# Mutating a nanobody against UMP kinase

The target is UMP kinase from Campylobacterota, possibly a single domain of the enzyme.

Target sequence: MGSDLIIKATKVDGIYDKDPNKFKDAKKLDTLSYNDALIGDIEVMDDTAISLAKDNKLPIVVCNMFKKGNLLQVIKHQQGVFSMVK

Starting nanobody, numbered sequentially along the chain: QVQLVESGGGLVRTGGSLRLSCAASGSSYSISGVKWYRQAPGLQREWIATIRSTRPNKYASSVEGRFTGSRENEETVYLYLNNLEPEDTAVYYCEVYILSTRRNYWGQGTQVTVSS

All structures and binding outcomes here are computed predictions, with no measured affinities behind them.

## 1. Y97K

Y97K replaces an aromatic residue in the binder's CDR3 with a flexible, positively charged one. The starting nanobody, which is the first parent sequence, cannot be placed reliably on the target, so Y97 has no assignable contacts.

The mutation has essentially no effect on predicted binding. The variant's placement is just as uncertain, and the parent stays.

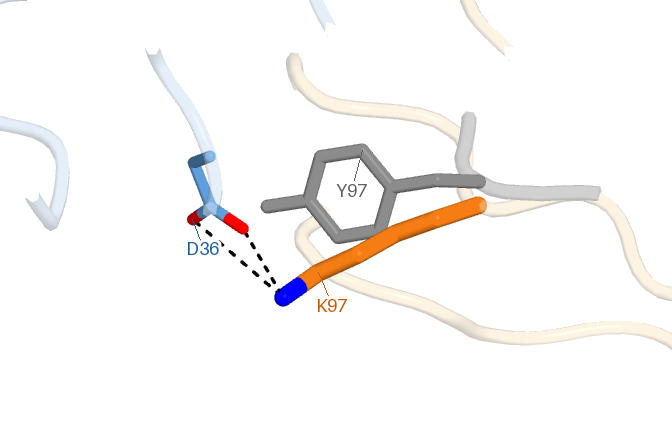
Y97K with target D36, the old binder overlaid on the new pose; in all close-ups the old side chain is gray, the new one orange and target residues blue. In every panel, a dashed line is a polar contact in that particular model; only those that persist from model to model count as bonds in the text.

## 2. S53G

S53G removes a small hydroxyl side chain, with no established partner, from CDR2.

Relative to the parent sequence, it is likely neutral for binding. The extra backbone freedom of glycine brings no defined binding mode.

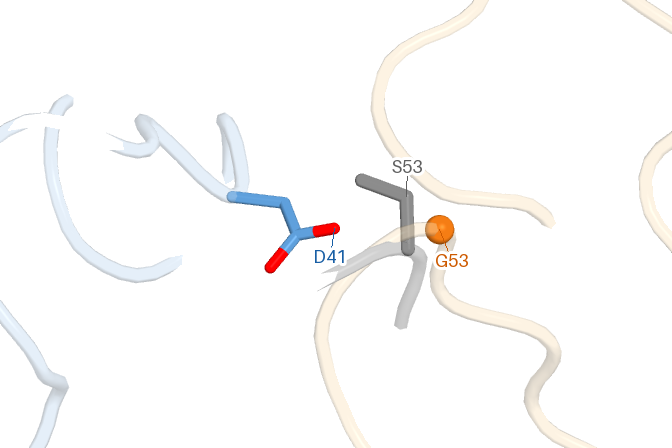
S53G with target D41.

## 3. R102H

R102H exchanges a CDR3 arginine, whose contacts are unresolved, for a shorter and mostly uncharged histidine.

With it in place, the binder is predicted to underperform the parent. The lost charge may matter, but neither model is reliable enough to show why.

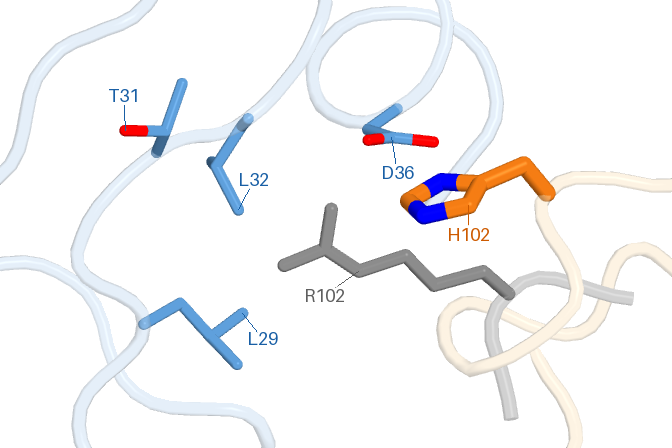
R102H with target L29, T31, L32 and D36.

## 4. R52Q

R52Q keeps a long polar side chain in CDR2 but removes its charge. What R52 touches is not yet clear.

The mutation leaves predicted binding about where it was. Since both molecules lack a settled position, this says little about the arginine's value in a formed interface.

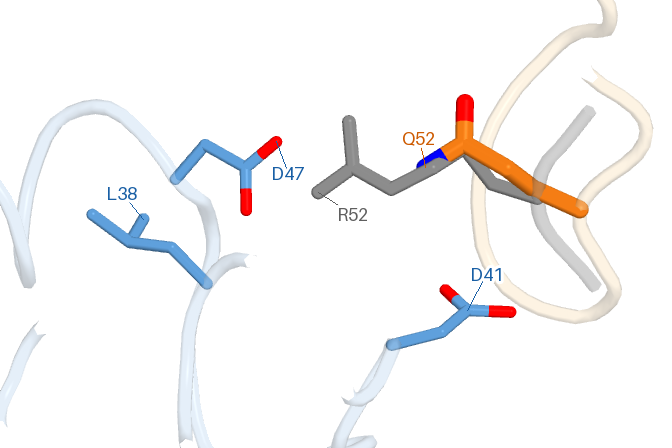
R52Q with target L38, D41 and D47.

## 5. T54R

T54R adds length and positive charge to CDR2, replacing a threonine with no identifiable partner.

It is expected to be neutral for binding relative to the parent. An added charge at this position is not enough to define how the nanobody docks.

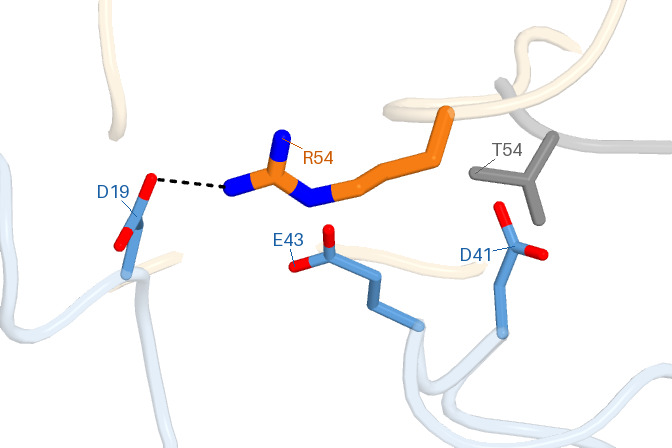
T54R with target D19, D41 and E43.

## 6. Y97N

Y97N trades the CDR3 tyrosine, its contacts still unknown, for a small amide.

In the prediction, this variant falls behind the parent, and its orientation remains unresolved. Because lysine is tolerated here, side-chain length may count for more than aromaticity, though no contacts confirm this.

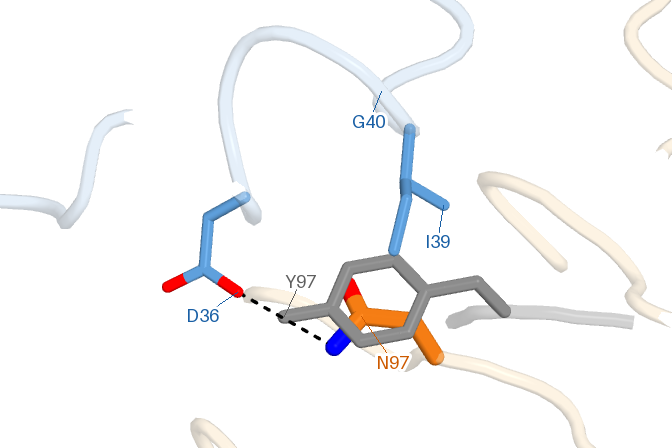
Y97N with target D36, I39 and G40.

## 7. G33W

G33W puts the largest aromatic side chain into CDR1, at a glycine with no assigned contacts.

The mutation makes no appreciable difference to computed binding. The added bulk does not settle the nanobody on the target, and the starting sequence remains the parent.

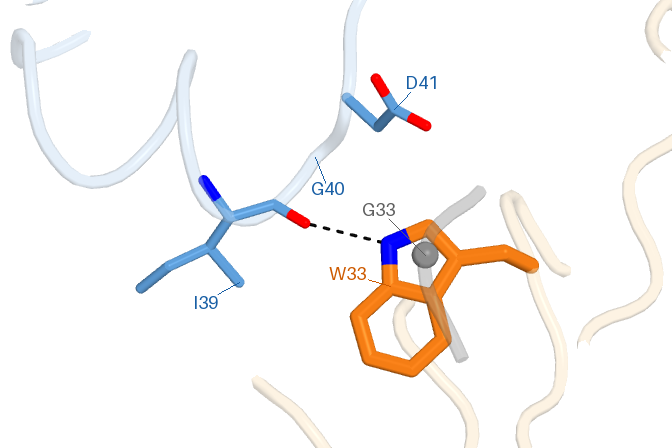
G33W with target I39, G40 and D41.

## 8. L99Y

L99Y replaces an aliphatic CDR3 residue, whose surroundings are uncertain, with a larger phenolic ring.

The change is likely detrimental to binding relative to the parent. Neither sequence docks convincingly, so contacts cannot explain the decline.

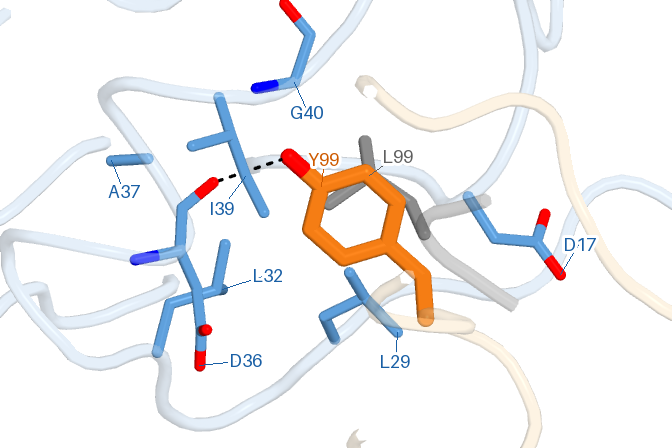
L99Y with target D17, L29, L32, D36, A37, I39 and G40.

## 9. G33R

G33R gives the CDR1 glycine, still without a known partner, a long side chain ending in a positive charge.

With this mutation, the binder is predicted to outperform the parent by a wide margin. A credible complex appears for the first time, with R33 resting against target I39. No salt bridge is seen from R33, so its hydrocarbon stem may be helping to seat the loop, in a way that rigid tryptophan does not. G33R becomes the parent sequence.

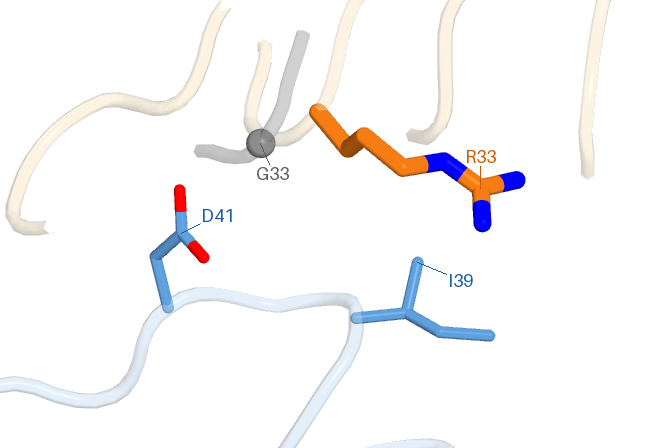
G33R with target I39 and D41.

## 10. R55N

R55N shortens and neutralizes a CDR2 arginine. In the parent, R55 forms salt bridges with target D41 and D47, lies against D46, and hydrogen-bonds to the backbone of D41, I42 and M45.

The mutation sharply weakens predicted binding, and the complex loses its defined arrangement. Arginine can donate several hydrogen bonds at once while balancing nearby carboxylates. Asparagine probably has neither the reach nor the charge for this acidic site. R55 is retained.

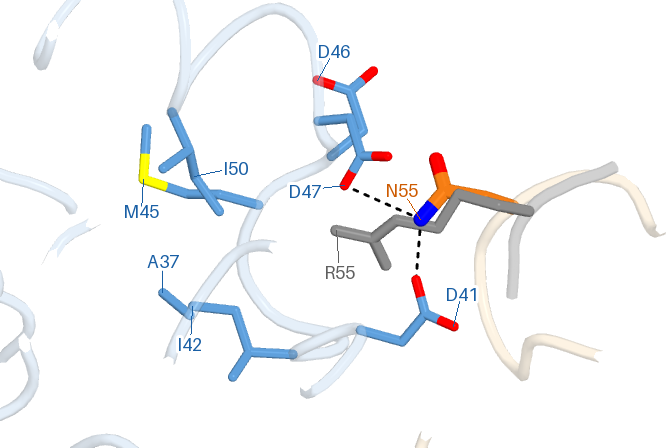
R55N with target A37, D41, I42, M45, D46, D47 and I50.

## 11. S100R

S100R lengthens a CDR3 serine that sits against target D17.

It is likely beneficial for binding relative to the parent. R100 forms a salt bridge with D17, hydrogen-bonds to the backbone of target D25 and packs against K27. Binder L99 also shifts from D17 to target D36 and G40. These gains appear to outweigh the arginine's proximity to the positive charge of target K18. The parent sequence is now G33R+S100R.

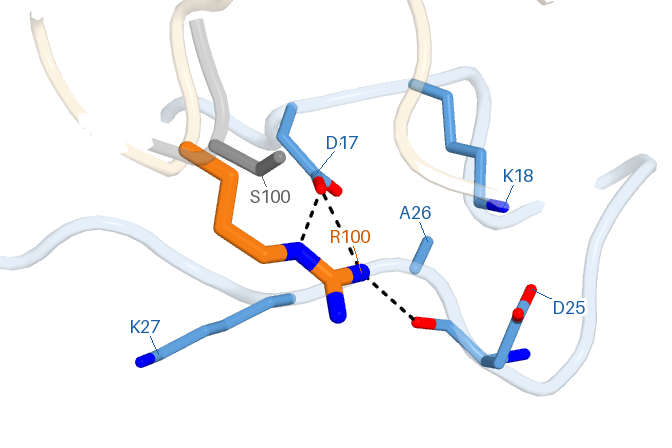
S100R with target D17, K18, D25, A26 and K27.

## 12. R33N

R33N places a short, neutral amide at the CDR1 position that contacts target I39.

The resulting binder roughly matches the parent in predicted binding. N33 still touches I39, and its backbone hydrogen-bonds to target D41. Binder S32 moves its hydrogen bond from the backbone of target G40 to that of I39 and now meets D41, while binder S30 and L99 lose their contacts with target K18 and G40, respectively.

Positive charge therefore seems dispensable at position 33, where two quite different polar residues can lean on I39. The parent keeps R33.

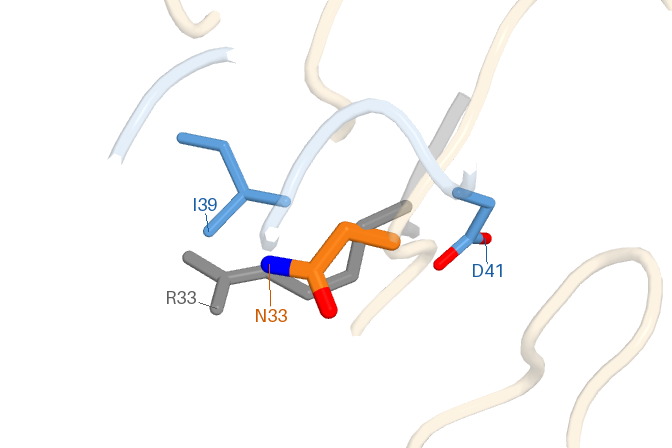
R33N with target I39 and D41.

## 13. S53Y

S53Y enlarges a CDR2 serine that hydrogen-bonds to target D41 through both its backbone and its side chain.

The mutation has no real effect on modelled binding. Y53 keeps the backbone bond and lies against D41, apparently exchanging one polar contact for packing of similar worth. The parent is unchanged.

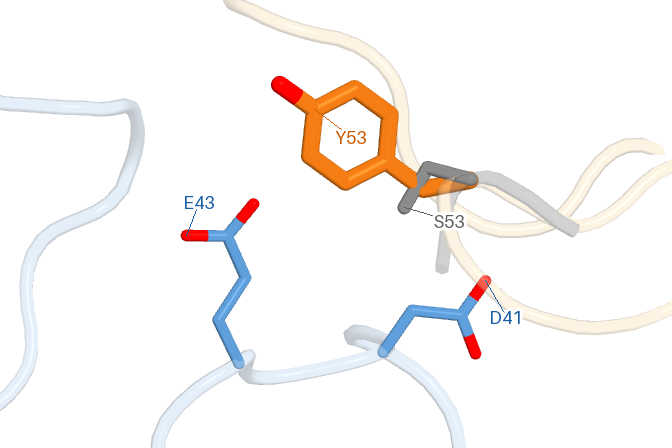
S53Y with target D41 and E43.

## 14. S53K

S53K replaces the same serine, with its two hydrogen bonds to target D41, by lysine.

Relative to the parent, this is expected to benefit binding. Like tyrosine, K53 preserves the backbone bond and packs against D41, but it also reaches the backbone of target D17 with a new hydrogen bond. That link between two target loops plausibly explains the gain, and a positive charge may suit the acidic surroundings. The parent sequence becomes G33R+S53K+S100R.

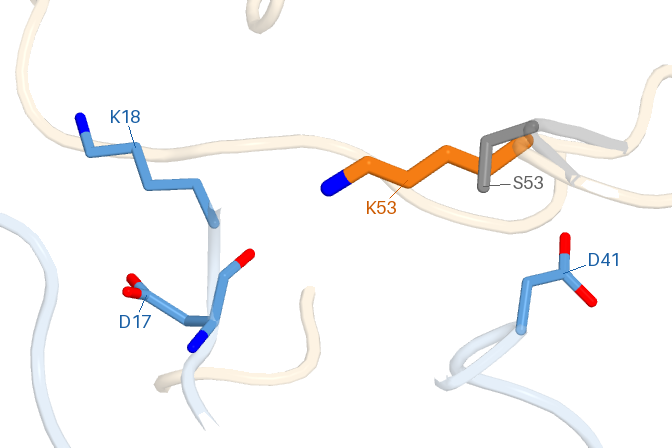
S53K with target D17, K18 and D41.

## 15. R102E

R102E reverses a charge in CDR3. Here R102 makes a salt bridge with target D36, hydrogen-bonds to the backbone of T31 and rests on L32.

With glutamate in place, the binder is predicted to underperform the parent. All three interactions disappear, and E102 lies against the like-charged D36. Binder Y97 gains contact with D36, while L99 loses target G40. Repulsion probably contributes, but the earlier decline with histidine suggests that losing the arginine is itself costly. R102 stays.

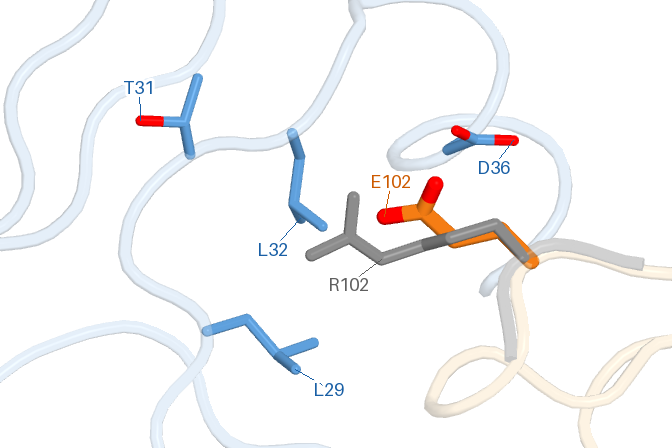
R102E with target L29, T31, L32 and D36.

## 16. R100D

R100D puts a short acid in place of the arginine that pairs with target D17, bonds to the D25 backbone and lies along K27, near K18.

The mutation greatly weakens predicted binding. D100 does form a salt bridge with K27, but it also presses its negative charge against D17. The D25 hydrogen bond is gone, as is the bond from binder K53 to the D17 backbone. One new ion pair evidently cannot repay these losses, and R100 is kept.

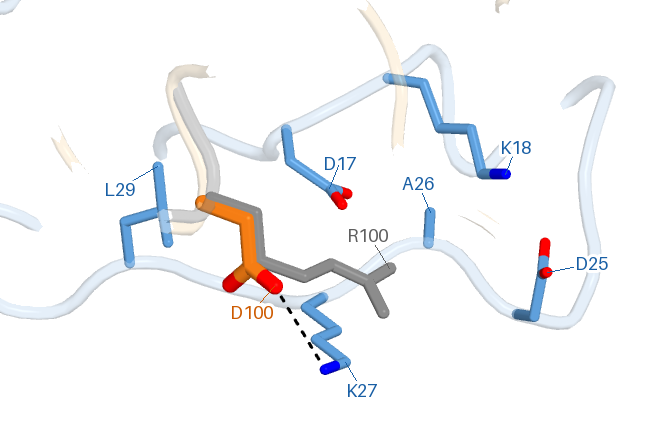
R100D with target D17, K18, D25, A26, K27 and L29.

## 17. R55L

R55L substitutes a hydrophobic side chain for the arginine that bridges target D41 and D47 and bonds to the backbone of D41, I42 and M45.

The change is likely detrimental to binding relative to the parent. L55 merely rests against D47, and binder K53 and T54 lose their hydrogen bonds to the backbone of target D17 and D41, respectively. Together with the asparagine result, this suggests that R55 both satisfies the acidic site and holds the neighbouring CDR2 residues in position. The parent stands.

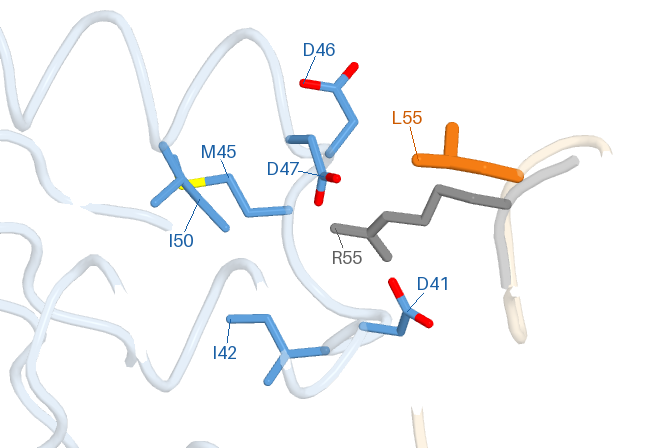
R55L with target D41, I42, M45, D46, D47 and I50.

## What this target asks of a binder

The best design is G33R+S53K+S100R. It is predicted to bind far better than the starting nanobody, although its modelled interface is only moderately certain.

Final sequence: QVQLVESGGGLVRTGGSLRLSCAASGSSYSISRVKWYRQAPGLQREWIATIRKTRPNKYASSVEGRFTGSRENEETVYLYLNNLEPEDTAVYYCEVYILRTRRNYWGQGTQVTVSS

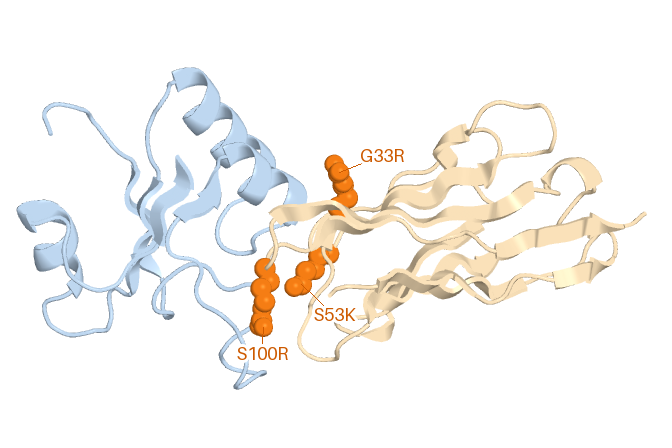
The whole final complex, with the target pale blue, the binder pale orange and the side chains that differ from the start as orange spheres.

The predictions favor long, positively charged side chains that meet the target's aspartates and also hydrogen-bond to its backbone. In CDR2, R55 does this at target D41 and D47. Binder R52 pairs with the same two acids, though its importance is untested in a well-defined complex. Lysine is preferred at binder position 53, where it reaches the backbone of target D17. In CDR3, arginine is favored at 100, facing target D17, and at 102, facing target D36.

Between these charged sites, the models favor a close fit over target I39 and G40. Binder position 33 covers I39 about equally well with arginine or asparagine, while glycine and tryptophan leave the docking unresolved. Binder Y97 and L99 pack against the same stretch and are best retained, since asparagine at 97 and tyrosine at 99 both lower predicted binding in the starting sequence.

The predictions argue against acidic residues at binder positions 100 and 102, histidine at 102, and shorter uncharged residues at 55. Added charge or bulk alone is not reliably rewarded; the favored side chains are those that reach a specific partner on the target.